# Changing a minibinder against hydrogenase maturation protease

Target, a Chromatiaceae hydrogenase maturation protease: MMRIESAPAAAPILVFGIGNPSRGDDALGPLLIERLMREQAVGRLPGVDLLTDFQFQPEHALDLRTRRQLVVVDANLNGAAPFAVHRLAPDAGMSHSTHAMGAAELLAITLRLYGRAPDAWLLAVRGVDFELGSDLSSPARDHLDAVTDYLIECRCRLVSRRQFSIQALSA

Starting binder, the first parent: MTDEEQDRRIRRIVKAVKRLISEPSGNPKSRKKIIEYIEELIDEYGGSNPELVALLKILLEMLR

Backbone model:
């Protein structure tokens, strides 16, 4: 059965959580999105759309085309705890990989298709245990709490603006 | 056709094509036949759906 949904205008900010919920701490991206949905339901995060997927796909360019800002949230084995913040730039040149498309490649696809791409940031959340079938590890729960609080704080500081204040915190 | 209806159609076609690309290596279809099918879709939609055509060309580049 197909539902007809009304089409809300796309929000200027997209937060995109990447990961496989069946692989322990790789659930950090999807779980963050789940938490942000609850925050949004109680009136926080105005002007934010939320998406999650296992990995980026070329048609996600349709989701990026009108956004002012993209925030990607992904799990990381090797980064700083609780999380690290990186600026993303489009990068078309390197991938003929048969496996996962990266955020930089998706930005390059978006730029190629539409002549523009959002201002983009990666929040790399430190994970510990990525074993198939594992629950989220205790350290990862703490890191998830930290990055959730960080994003809420970034949005609250610029409540009258249509972006996260990541530039103000990470510059 | 509304922008929403067009987006849904684009996503459906791209998803269907990605499914064909992702089938196990034991699939009797050859890579060459999948490439030819994508090229036929590009020709079919060439003047009518430029976003779809652009995405199909990206999928083709990823196969090669």
């Amino acid at each position: 059965m197909m539902r007809i949904e009304s089409a809300p205008a796309a929000a200027p900010i997209l937060v995109f959580g990447i990961g496989n919920p069946s692989r322990g701490d790789d659930a950090l991206g999807p779980l963050l999105i789940e938490r942000l949905m609850r925050e949004q339901a109680v009136g926080r995060l105005p002007g934010v759309d939320l998406l999650t997927d296992f990995q980026f796909q070329p048609e996600h360019a349709l989701d990026l085309r009108t956004r002012r800002q993209l925030v990607v949230v992904d799990a990381n084995l090797n980064g700083a705890a609780p999380f690290a913040v990186h600026r993303l730039a489009p990068d078309a040149g390197m991938s003929h990989s048969t496996h996962a498309m990266g955020a930089a490649e998706l930005l390059a696809i978006t730029l190629r298709l539409y002549g523009r791409a959002p201002d983009a940031w990666l929040l790399a959340v430190r994970g510990v245990d990525f074993e198939l079938g594992s629950d989220l590890s205790s350290p990862a729960r703490d890191h998830l709490d930290a990055v959730t609080d960080y994003l809420i704080e970034c949005r609250c500081r610029l409540v009258s603006r249509r972006q996260f204040s990541i530039q103000a915190l990470s510059a | 056709m509304t922008d929403e209806e067009q987006d849904r159609r684009i996503r459906r076609i791209v998803k269907a094509v990605k499914r064909l690309i992702s089938e196990p290596s034991g699939n009797p279809k050859s890579r060459k036949k999948i490439i030819e099918y994508i090229e036929e879709l590009i020709d079919e939609y060439g003047g009518s759906n430029p976003e779809l055509v652009a995405l199909l060309k990206i999928l083709l580049e990823m196969l090669r």

All structures and binding effects here come from calculation, not experiment.

## E4→W, R11→F

Binder E4 hydrogen-bonds to target A7's backbone, while binder R11 touches target L62 and salt-bridges D63. What happens when both become aromatic?

Result: Predicted affinity is much lower, and no reliable complex emerges. Losing the salt bridge may contribute.

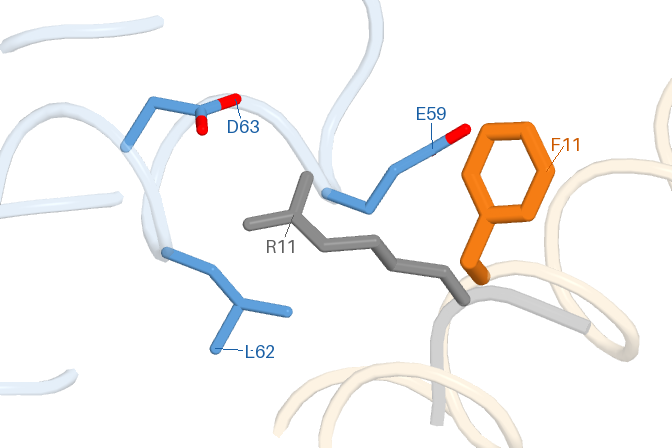
R11→F overlaid on the parent's pose near target E59, L62 and D63 (old side chain gray, new orange, target blue). Each close-up shows one of several predicted models, with close polar atoms joined by dashes; the discussion ignores those that don't recur across predictions.

## R11→F, V14→K

Binder V14 rests against target E59. What if lysine replaces it while phenylalanine again replaces R11, the partner of target D63?

Result: The calculation strongly disfavors this mutant and cannot place it confidently. A nearby positive charge apparently does not compensate for the arginine.

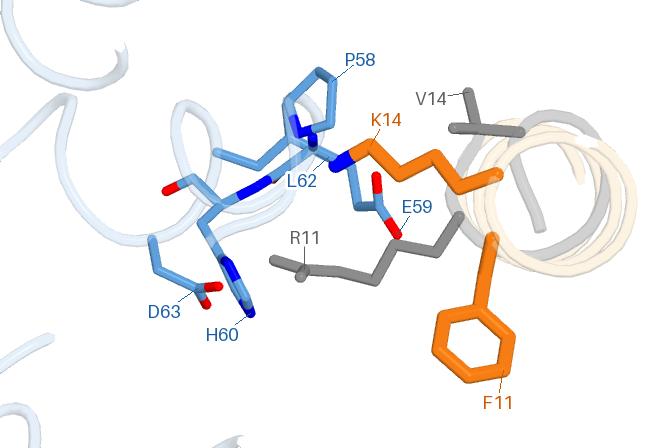
R11→F and V14→K on the parent's pose, near target E59, L62 and D63.

## E4→I, M62→F

Binder E4 contacts target A7, and binder M62 grazes target P58. How do isoleucine and phenylalanine compare?

Result: Predicted affinity is about the same, so the parent stays. I4 loses steady contact, while F62 lies against target P58 and M101, possibly an even trade.

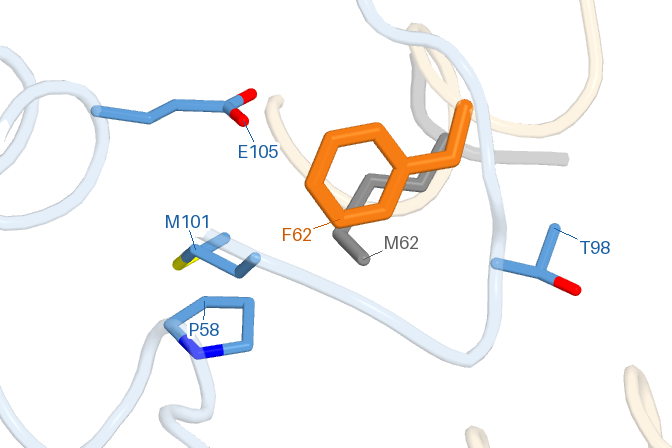
M62→F beside target P58, M101 and E105.

## R11→Y, L55→V

Binder L55 nestles against target P58, E59 and L113. What if it shrinks to valine while R11, paired with target D63, becomes tyrosine?

Result: The mutant falls far behind in the prediction, its placement uncertain. Tyrosine lacks the charge and valine the reach; either could matter.

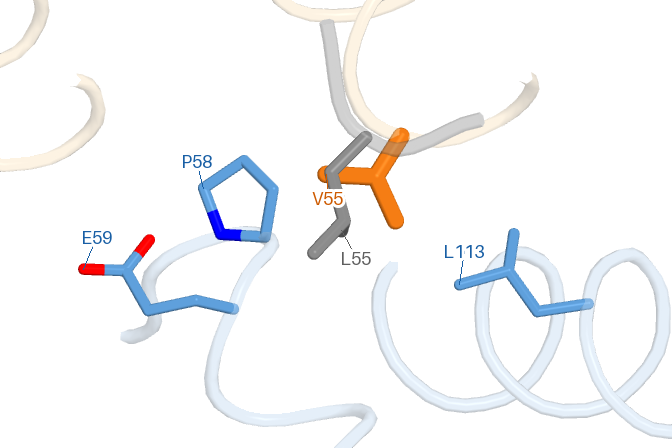
L55→V on the parent's pose, near target P58, E59 and L113.

## L55→I, E61→R

Binder E61 salt-bridges target R112. What follows from reversing its charge and reshaping L55, which touches target L113?

Result: Predicted affinity is far lower, with no dependable binding mode. Repulsion between arginines is plausible, as is a poor fit for isoleucine's branching.

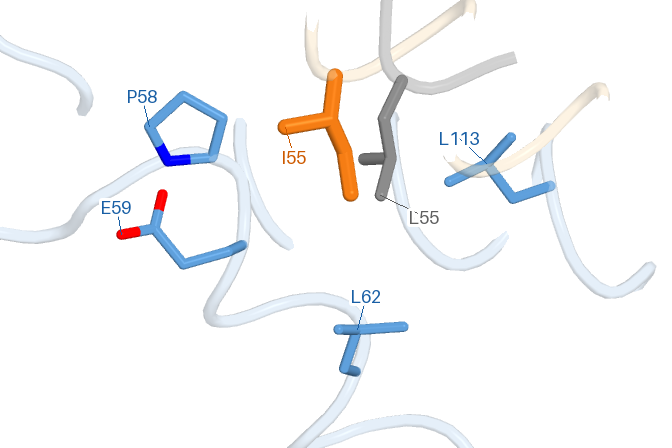
L55→I beside target P58, E59 and L113.

## E4→V, D7→Q, K18→H

Binder E4 meets target A7, and binder D7 and K18 salt-bridge target R65 and E59, respectively. Can largely uncharged residues serve here?

Result: The prediction is roughly level, and the parent is kept. The binder shifts: V4 touches target A7, Q7 meets target L62, and H18 touches target P58 and retains a hydrogen bond to Q57. New packing may offset the lost salt bridges and reduced contact at binder A54 and L55.

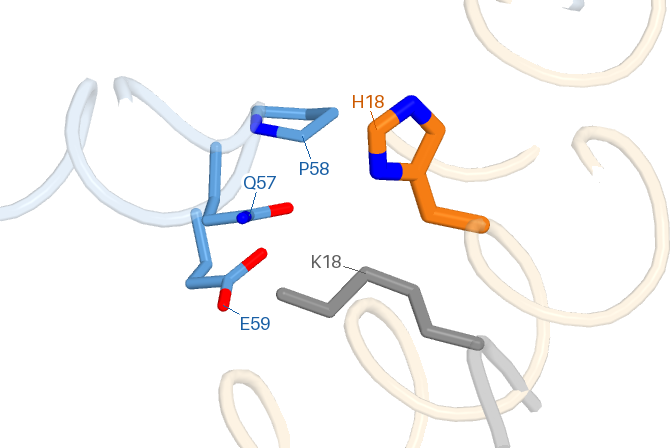
K18→H beside target Q57, P58 and E59.

## I10→L, R11→K, A54→L

Binder I10 and R11 lean on target L62, and binder A54 on target L113. How do changes that preserve charge and hydrophobic character fare?

Result: They are strongly disfavored by the calculation, which finds no convincing complex. Lysine may not reproduce arginine's pairing with target D63, though either leucine could also be responsible.

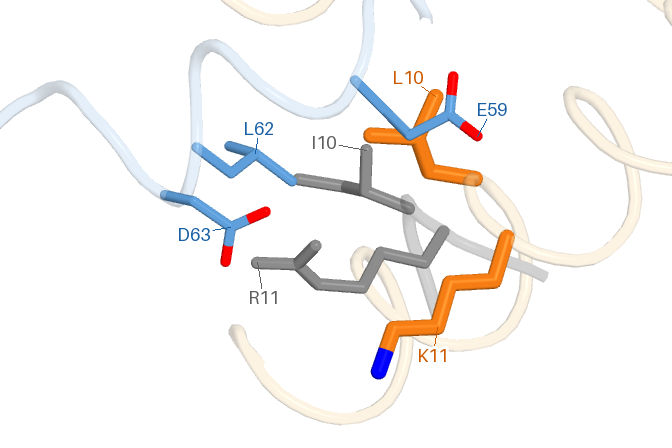
R11→K and I10→L on the parent's pose, near target L62 and D63.

## R11→D, V14→F, M62→N

Binder R11, V14 and M62 sit by target D63, E59 and P58, respectively. What do an acid, a ring and an amide do here?

Result: Predicted affinity drops sharply, and the binder's position is unresolved. Aspartate would probably repel target D63.

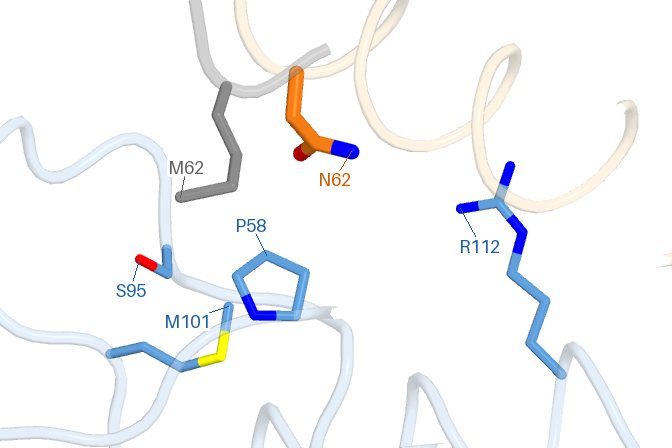
M62→N on the parent's pose, near target P58 and M101.

## K18→R, M62→K

Binder K18 engages target Q57 and E59, whereas binder M62 only brushes target P58. What do arginine and lysine bring?

Result: Predicted affinity is higher, and this mutant becomes the parent. R18 keeps lysine's polar contacts and adds packing against target Q57 and P58, although binder I58 leaves that proline. K62 salt-bridges target E105. Both changes plausibly suit this acidic surface.

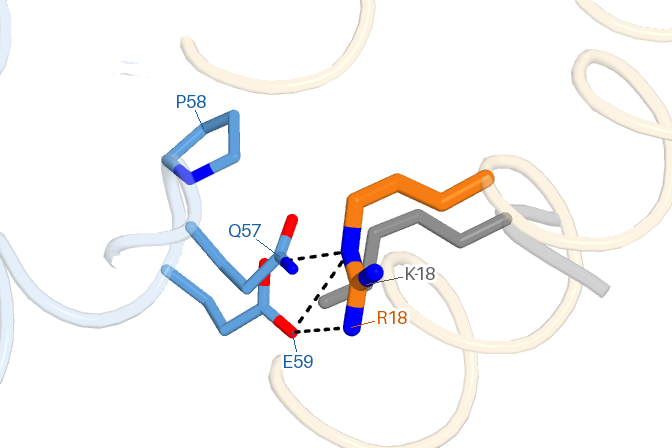
K18→R beside target Q57, P58 and E59.

## D7→K, E51→Q

Binder D7 and E51 both pair with target R65, and E51 hydrogen-bonds to target Y114. What if one turns positive and the other neutral?

Result: The mutant trails far behind in the prediction, without a trustworthy pose. Target R65 would lose its acidic partners and face a like charge, a likely penalty.

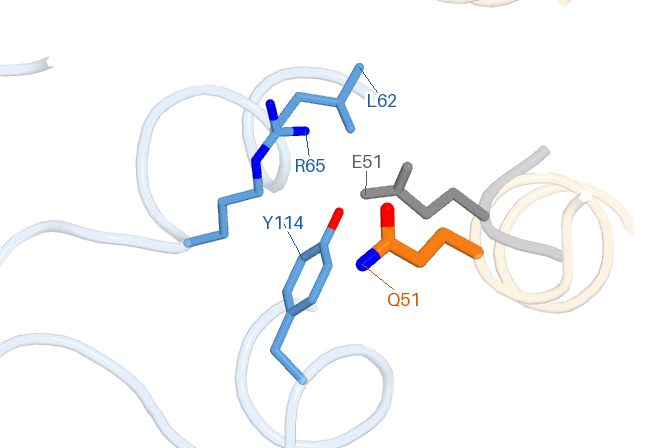
E51→Q on the parent's pose, near target R65 and Y114.

## R11→W, K62→M

Binder R11 and K62 salt-bridge target D63 and E105, respectively. Can hydrophobic side chains stand in?

Result: Predicted affinity is much lower, and no pose is well supported. Earlier designs docked with M62, so suspicion falls mainly on tryptophan.

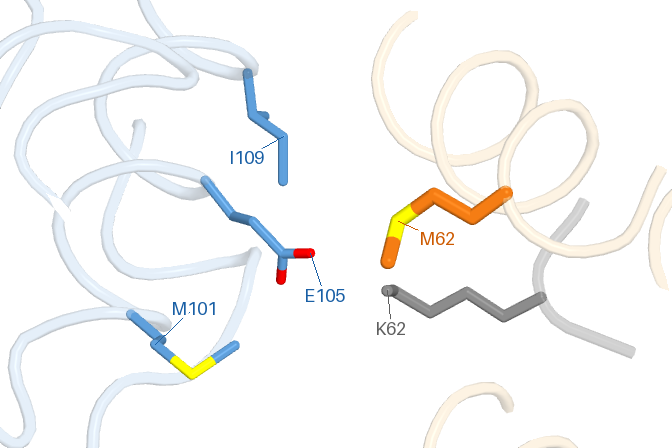
K62→M beside target M101, E105 and I109.

## D7→E, L55→T

Binder D7 pairs with target R65, and binder L55 touches target P58, E59 and L113. What about a longer acid and a small polar residue?

Result: The calculation heavily disfavors the pair and leaves the complex uncertain. Threonine may fill leucine's space poorly, or glutamate may misalign the salt bridge.

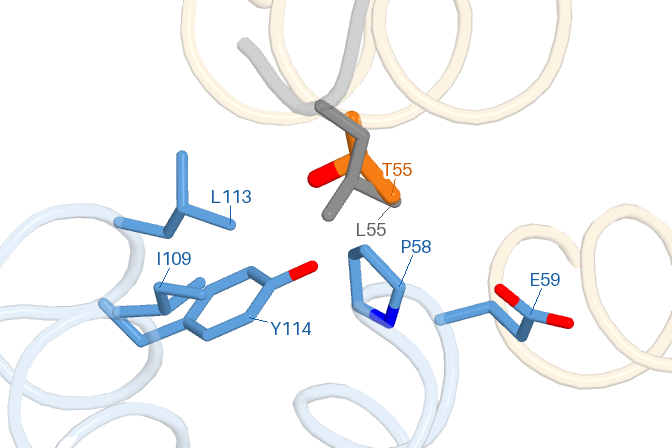
L55→T beside target P58, E59 and L113.

## D3→Q, V14→M, A54→I

Binder D3 has no lasting contact, while V14 and A54 touch target E59 and L113, respectively. What happens when all three grow?

Result: The mutant comes out ahead in the prediction and becomes the parent. Q3 reaches target R65, M14 adds target P58 as binder R18 leaves it, and I54 adds target R112. Fuller packing probably helps, though no single change can be credited.

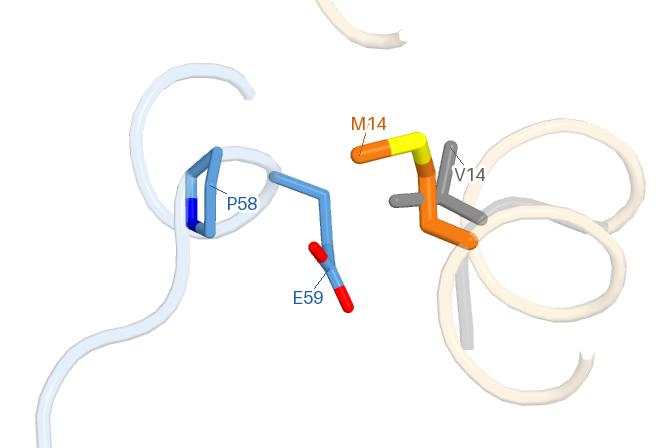
V14→M beside target P58 and E59.

## E4→A, I58→V

Binder E4 lies against target A7, and binder I58 against target I109 and R112. What does trimming both do?

Result: The calculation favors this mutant, and both changes carry forward. A4 makes no steady contact; V58 keeps target I109 and exchanges R112 for P58. The smaller valine may fit more comfortably, but its effect is not isolated.

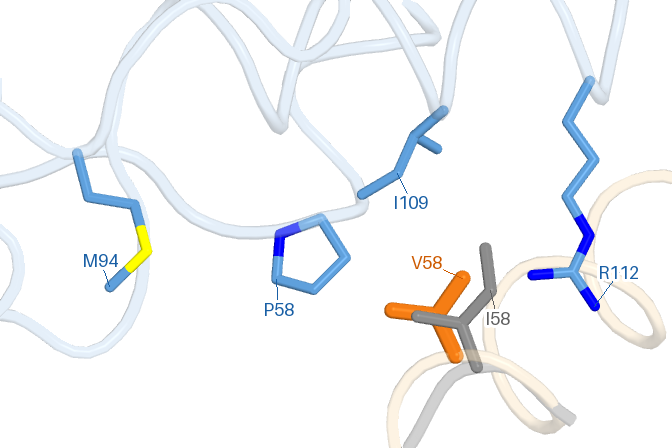
I58→V beside target P58, I109 and R112.

## K15→R, E51→G, L55→V

Binder K15 skims target E59, binder E51 contacts target L62, R65, L113 and Y114, and binder L55 adjoins target P58. What if the first grows and the others shrink?

Result: Predicted affinity falls steeply, with no credible docking. Removing side-chain bulk at 51 and 55 probably hollows out the interface.

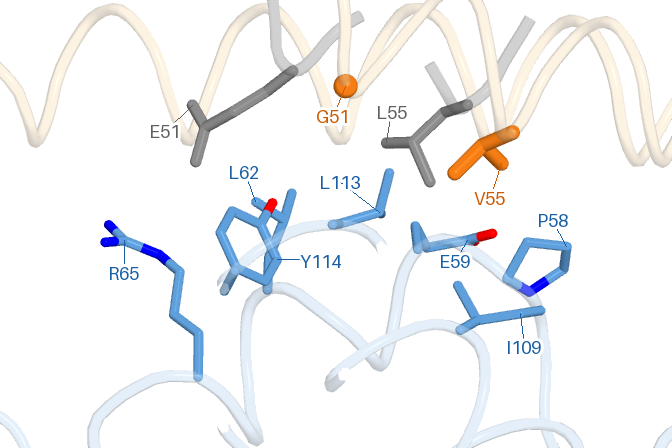
L55→V and E51→G beside target P58, R65, L113 and Y114.

## R9→Q, S25→A

Neither binder R9, in the first helix, nor S25, in a loop, consistently touches the target. Does changing them matter?

Result: The prediction is essentially unchanged, and the parent stays. The replacements also make no steady contact, which likely explains the tie.

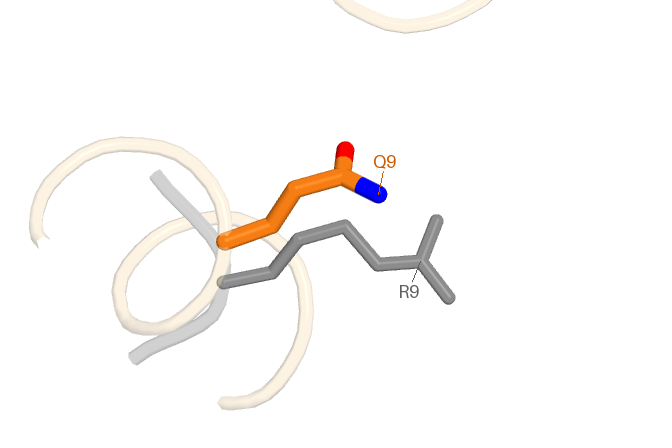
R9→Q, with no target residue near enough to draw.

## D7→K, I54→L, L55→M

Binder D7 salt-bridges target R65, while binder I54 and L55 share target L113. How does a charge reversal fare alongside two hydrophobic swaps?

Result: It comes out far behind in the prediction. L54 keeps isoleucine's contacts and M55 trades target L113 for L62, but K7 sits close to positively charged target R65. Binder E51 and E61 lose their salt bridges, and Q3 its contact. Disrupted charge pairing seems a likely cause.

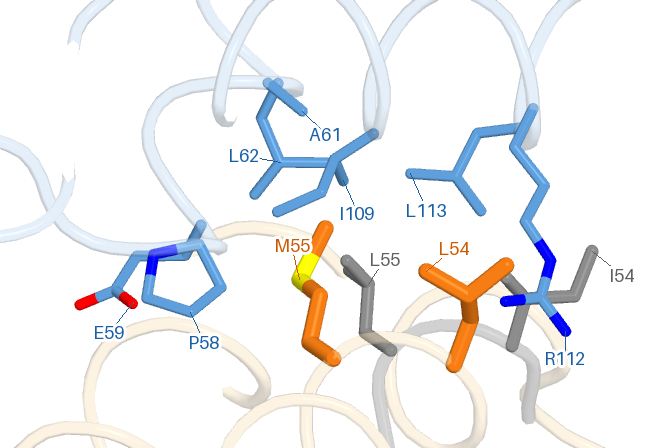
L55→M and I54→L beside target P58, L62, R112 and L113.

## R11→L, E51→D

Binder R11 pairs with target D63, and binder E51 with target R65 and Y114. Can leucine and a shorter acid take over?

Result: Predicted affinity is far lower, and the binder has no assured placement. Leucine cannot form a salt bridge, and aspartate may fall short of target Y114.

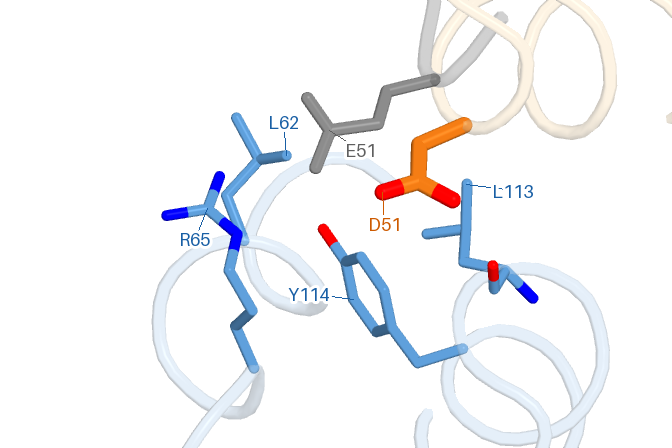
E51→D on the parent's pose, near target R65 and Y114.

## D3→Q, E4→A, V14→M, K18→R, A54→I, I58→V, M62→K together

The best design carries these changes. It comes out far ahead of the start in the prediction, with a confidently modelled interface.

Final binder: MTQAEQDRRIRRIMKAVRRLISEPSGNPKSRKKIIEYIEELIDEYGGSNPELVILLKVLLEKLR

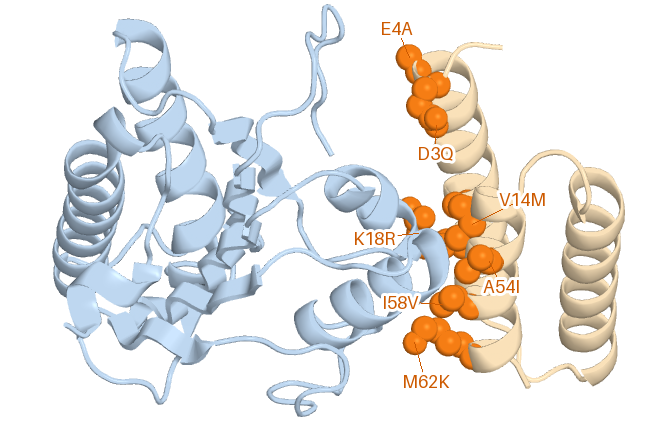
The final complex, with the target pale blue, the binder pale orange and changed side chains as orange spheres.

## What does this target want from a binder?

The predictions favor hydrophobic packing flanked by complementary charges, presented by the binder's first and third helices. Positive R11, R18 and K62 meet target D63, E59 and E105, respectively. Acidic D7 and E51 meet target R65, and E61 meets target R112. Binder E51 also hydrogen-bonds to target Y114.

Nonpolar binder I10, M14, I54, L55 and V58 cover target P58, L62, I109 and L113. Size appears to matter by position: favored mutants have larger side chains at 14 and 54, and a smaller one at 58.

The predictions argue against replacing binder R11, E51 or L55, or placing positive charge at 7 or 61. Every such mutant is strongly disfavored, even with conservative substitutions, although each carries more than one change. Binder positions 4, 9 and 25 appear tolerant, and one mutant accommodates Q7 and H18 with a shifted pose.